User: The target is a NifB/NifX family molybdenum-iron cluster-binding protein.

Target sequence: MKICISSTMDKEGAIADKRFGRCPYYAIYDQATKDYHFIENEGLAEAHGAGLKAAQTMVDQGVQVVITGNVGPNALRVLDAGHIKTFAMKGNKVEDQIKYYQAGELKEITTPGAPHGGKGRNGFGHQR

Starting antibody Fv: VH: QVQLVQSGAEVKKPGSSVKVSCKASGGTFTYGSSSWVRQAPGQGLEYLGWIVTNNGNKKYNEKFKGRVTITADKSTSTAYMELSSLRSEDTAVYYCAREVLILTEDGDLEEYWGQGTMVTVSS VL: DVVMTQSPLSLPVTLGQPASISCRSSQSVLNSNGSNDLYWFQQRPGQSPRRLIYKISNRDSGVPDRFSGSGSGTDFTLKISRVEAEDVGVYYCMQEGMSSTTFGQGTKLEIK

Advisor: Every structure and binding outcome here is predicted rather than measured.

User: With each chain numbered sequentially, H: and L: marking the antibody and target residues unprefixed, what do H:S33I, H:L101R and L:D37N do together?

Advisor: H:Ser33 hydrogen-bonds to His83 and the Ala81 backbone, H:Leu101 rests against Gln56, and L:Asp37 forms a salt bridge with Lys85. The variant is predicted to bind far more weakly, so the starting design remains the current lead. No reliable binding arrangement emerges, and no single substitution can be blamed.

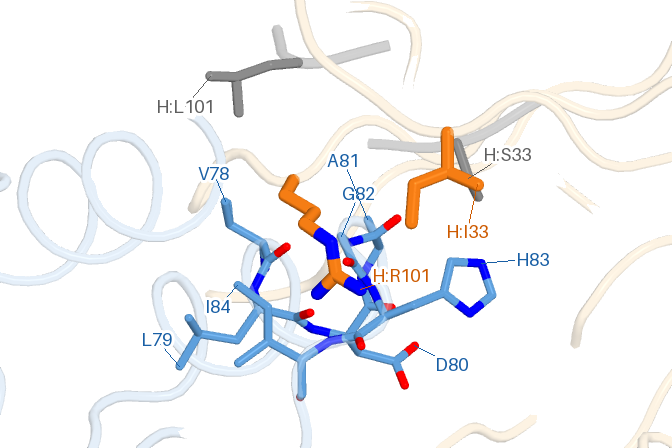
H:L101R and H:S33I are overlaid on the earlier pose near target Ala81, Gly82 and His83, with old side chains gray, new ones orange and target residues blue. The close-ups each come from a single predicted structure, whose polar contacts are dashed; only those that persist from model to model count as bonds in the text.

User: What about H:T30S?

Advisor: H:Thr30 has no lasting target contact. Predicted affinity is essentially unchanged, and threonine stays. Serine makes no steady contact either, so the missing methyl group probably matters little.

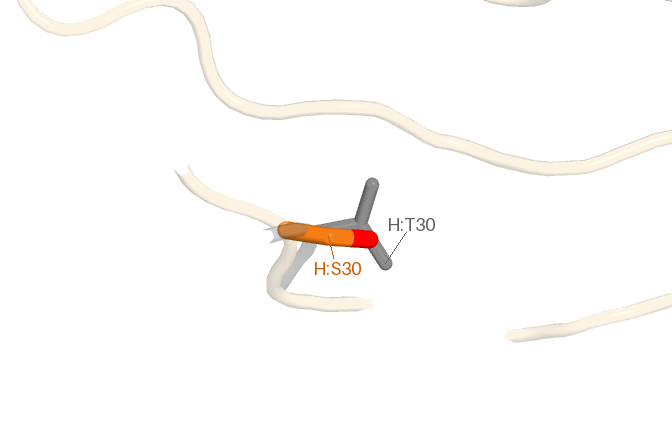
H:T30S is shown with no target residue close enough to draw.

User: And L:N33L with L:N58V and L:E96Y?

Advisor: L:Asn33 grazes Phe87, Tyr101 and Gly104. L:Asn58 hydrogen-bonds to the Thr110 backbone, and L:Glu96 to His83 and, through its own backbone, Lys85. The modelled interaction gets weaker, and the set is dropped. Leucine and tyrosine only brush the target, valine loses steady contact, and heavy-chain bonds to His83 and Asp60 vanish. Lost hydrogen bonding is a plausible collective cause.

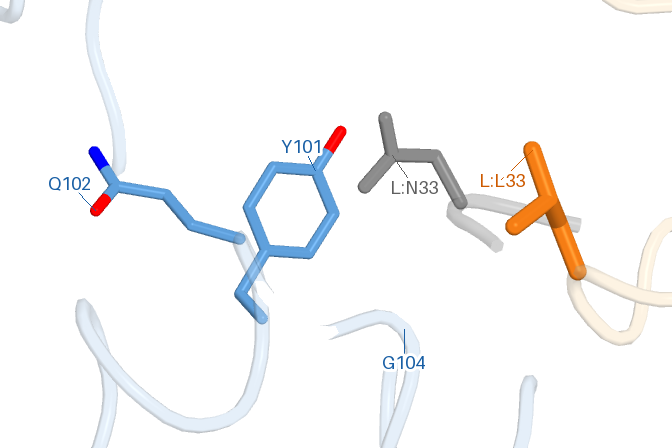
L:N33L appears beside target Tyr101, Gln102 and Gly104.

User: How do L:N33R, L:G34N and L:D37N fare?

Advisor: L:Asn33 and L:Gly34 skim the target, while L:Asp37 pairs with Lys85 but lies near the acidic Asp80 and Glu108. Expected affinity stays about level, and the current lead stands. The new residues make marginal contact at most. L:Ser32 gains contacts with Phe87, Tyr101 and Leu106, while H:Leu109 loses its backbone bond to Arg77. Reduced repulsion and the added contacts may offset the lost salt bridge.

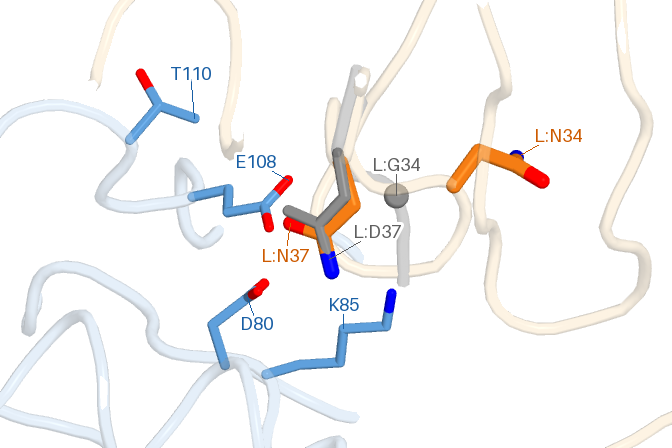
L:D37N and L:G34N are drawn with target Asp80, Lys85 and Glu108.

User: What does H:V100A do?

Advisor: H:Val100, in CDR-H3, makes no steady target contact. The substitution is predicted to strengthen binding, and this variant becomes the current lead. Alanine makes none either, and H:Leu101 stops packing against Gln56, so the contacts do not explain the gain.

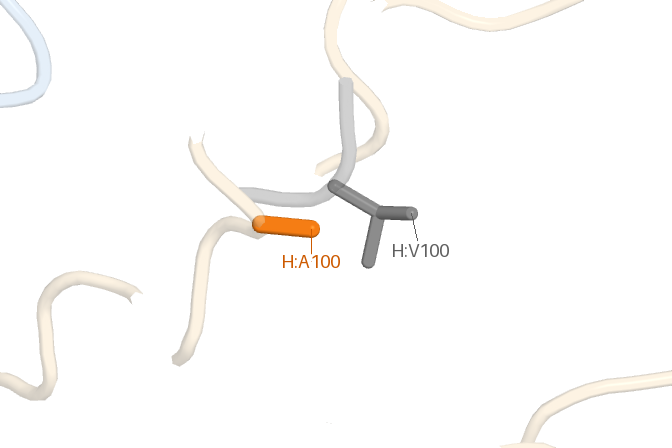
H:V100A is shown with no target residue within drawing range.

User: What happens with L:N33Y?

Advisor: L:Asn33, in CDR-L1, lightly touches Tyr101, Gln102 and Gly104. Tyrosine is expected to reduce affinity sharply and is not kept. Its ring lies against Tyr101, but L:Asp37, L:Glu96 and L:Met98 all lose contacts with Lys85. Accommodating a rigid ring may pull the light chain away from that lysine.

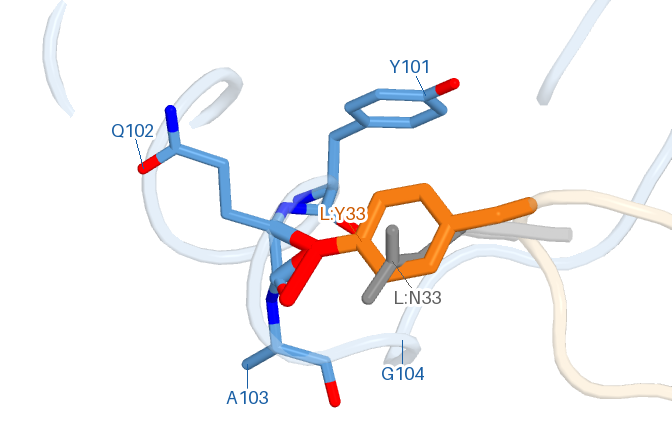
L:N33Y appears with target Tyr101, Gln102 and Gly104.

User: And H:S33P?

Advisor: H:Ser33, in CDR-H1, hydrogen-bonds to the Ala81 backbone. This variant is predicted to bind more weakly, so serine stays. Proline sits against Ala81 and some packing appears elsewhere, while L:Asp37 loses its packing with Lys85. Proline cannot donate a hydrogen bond, and the extra packing apparently fails to compensate.

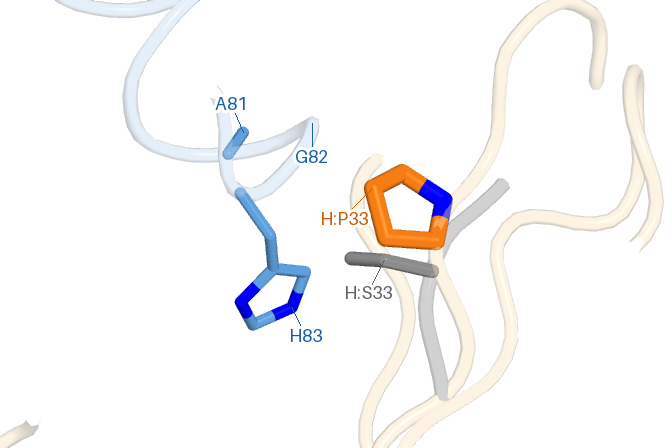
H:S33P is drawn beside target Ala81, Gly82 and His83.

User: How about L:N58W?

Advisor: L:Asn58, in CDR-L2, bonds to the Thr110 backbone. The substitution is predicted to weaken binding and is set aside. Tryptophan leans on Thr111 and Pro112, the pose shifts, and L:Tyr39 loses its hydrogen bond to Asp80. Trading a small polar anchor for bulk probably disturbs the wider fit.

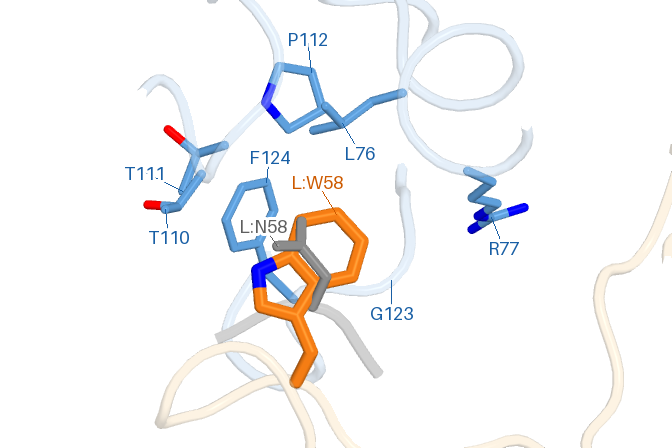
L:N58W is shown near target Thr110, Thr111 and Pro112.

User: What of H:L103I, H:G107D and L:L30G together?

Advisor: H:Leu103 packs against Leu52, H:Gly107 grazes Asn74, and L:Leu30 brushes Leu106 and Glu108. The modelled interaction gets much weaker, so none carries forward. H:Ile103 and L:Gly30 lack steady contacts, H:Asp107 now meets Leu52, and several light-chain contacts with Lys85 disappear. A carboxylate is a poor partner for leucine, which may contribute, but the effects cannot be separated.

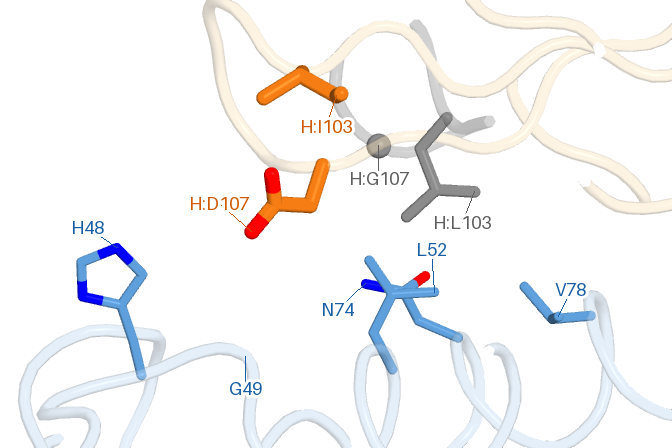
H:G107D and H:L103I appear with target Leu52, Asn74 and Val78.

User: What does H:L109E do?

Advisor: H:Leu109, in CDR-H3, nestles against Arg77 and Val78. Glutamate is expected to reduce affinity greatly, so leucine stays. The variant has no dependable pose. Although glutamate could in principle pair with arginine, this spot seems to need nonpolar packing.

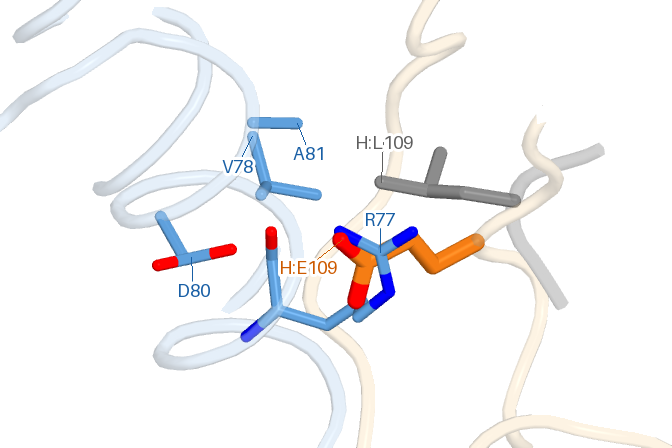
H:L109E is overlaid on the earlier pose near target Arg77 and Val78.

User: And L:Y39K?

Advisor: L:Tyr39, in CDR-L1, touches and hydrogen-bonds to Asp80. The variant is predicted to bind more tightly and becomes the current lead, retaining H:V100A. Lysine forms a salt bridge with Asp80, and H:Leu101 gains contact with Gly82, though L:Asp37 stops packing against Lys85. A positive charge likely suits Asp80 especially well because acidic antibody residues lie nearby.

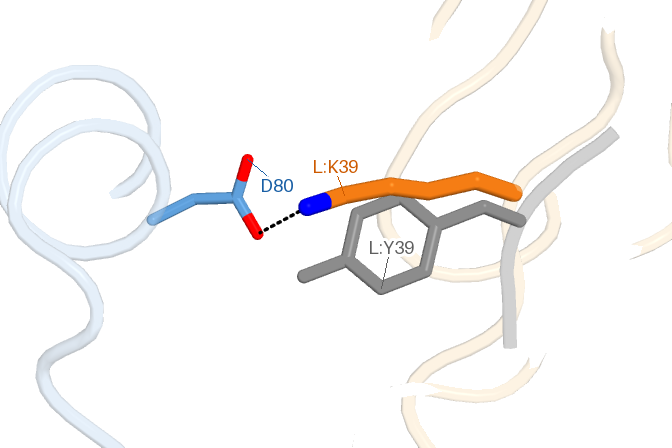
L:Y39K is drawn with target Asp80.

User: How does H:L101I fare?

Advisor: H:Leu101 now contacts Val59, Ala81 and Gly82, and its backbone bonds to Gln56. Modelled binding hardly changes, and leucine is retained. Isoleucine keeps the Val59 and Ala81 contacts, suggesting that either hydrophobic shape can cover this patch.

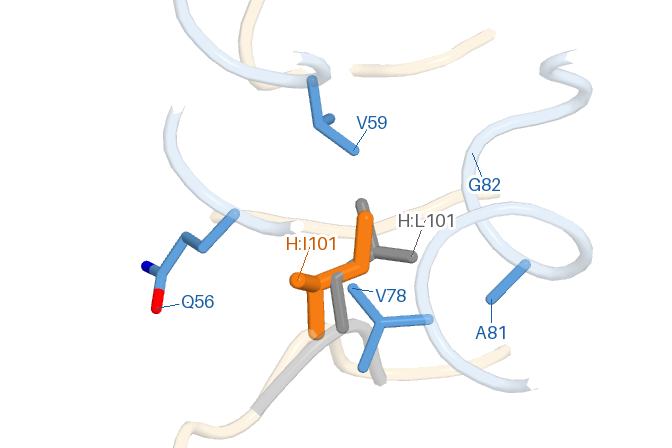
H:L101I appears among target Gln56, Val59, Ala81 and Gly82.

User: What about H:W50Q?

Advisor: H:Trp50, in CDR-H2, lies against His83. Glutamine is predicted to weaken binding severely and is discarded. No trustworthy pose remains to inspect, but a flexible amide probably cannot replace the broad aromatic surface.

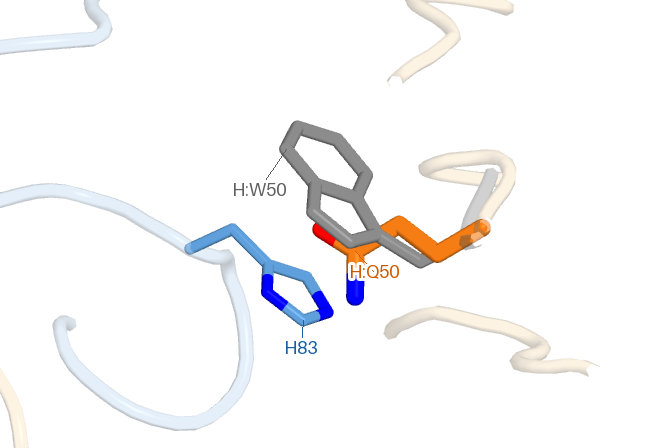
H:W50Q is overlaid on the earlier pose beside target His83.

User: What happens with H:N54Q, H:I102Y and L:S35G?

Advisor: H:Asn54 touches Val59 and hydrogen-bonds to Asp60, H:Ile102 grazes Gln56, and L:Ser35 bonds to Glu108. Together they are expected to enhance affinity, and all three join the current lead. H:Gln54 keeps the Asp60 bond, while H:Tyr102 adds another and packs against Gln56. L:Gly35 only brushes Glu108, and the salt bridge from L:Asp60 to target Arg77 is lost. The tyrosine contacts may outweigh these losses, but no variant isolates them.

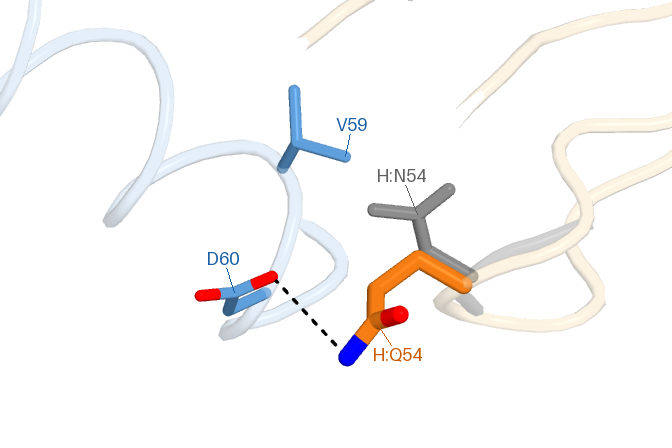
H:N54Q is shown with target Val59 and Asp60.

User: And L:M98R?

Advisor: L:Met98, in CDR-L3, rests against Lys85. With arginine the modelled interaction gets weaker, so methionine stays. Arginine merely skims Met1 and Tyr101, while the H:Tyr102 bond to Asp60, the L:Arg51 salt bridge to Asp80 and the H:Leu101 contact with Ala81 disappear. Repulsion from Lys85 may drive the new side chain away.

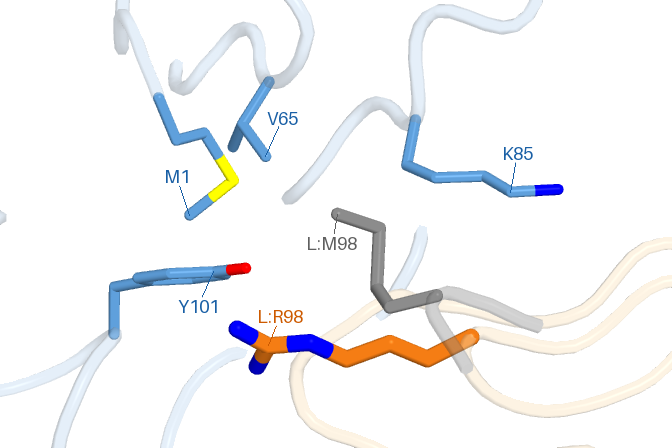
L:M98R appears near target Met1, Lys85 and Tyr101.

User: Which design is best overall, and what does this target want from a binder?

Advisor: The best carries H:N54Q, H:V100A, H:I102Y, L:S35G and L:Y39K. It is predicted to bind far more tightly than the starting design, with a confidently modelled interface.

Final sequence: VH: QVQLVQSGAEVKKPGSSVKVSCKASGGTFTYGSSSWVRQAPGQGLEYLGWIVTQNGNKKYNEKFKGRVTITADKSTSTAYMELSSLRSEDTAVYYCAREALYLTEDGDLEEYWGQGTMVTVSS VL: DVVMTQSPLSLPVTLGQPASISCRSSQSVLNSNGGNDLKWFQQRPGQSPRRLIYKISNRDSGVPDRFSGSGSGTDFTLKISRVEAEDVGVYYCMQEGMSSTTFGQGTKLEIK

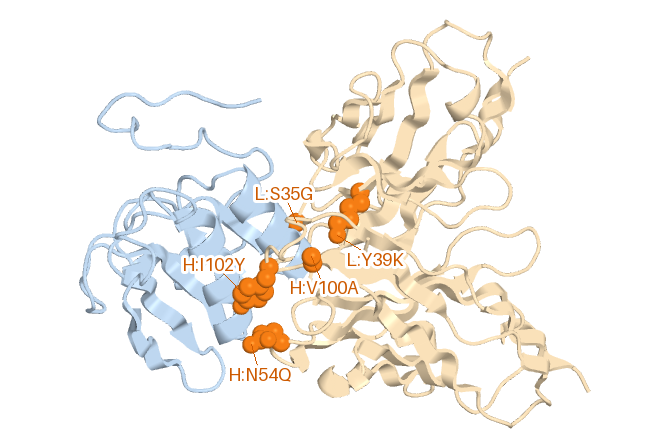
The whole final complex shows the target in pale blue and the antibody in pale orange, with side chains that differ from the start as orange spheres.

The predictions favor positive charge facing the target's acidic patch, with L:Lys39 and L:Arg51 at Asp80 and L:Lys55 at Glu108. They favor hydrogen-bond donors at H:54 and H:102 for target Asp60, though those substitutions appear only in combination, and small polar residues at H:33 and L:58 for the Ala81 and Thr110 backbones.

For packing, they prefer tryptophan at H:50 against His83, leucine at H:109 against Arg77 and Val78, leucine or isoleucine at H:101 over Val59 and Ala81, and methionine at L:98 along Lys85. Alanine is favored over valine at H:100, for no reason the contacts reveal. The predictions argue against glutamate at H:109, arginine at L:98, glutamine at H:50, proline at H:33 and large rings at L:33 or L:58, where a new local contact comes with losses elsewhere.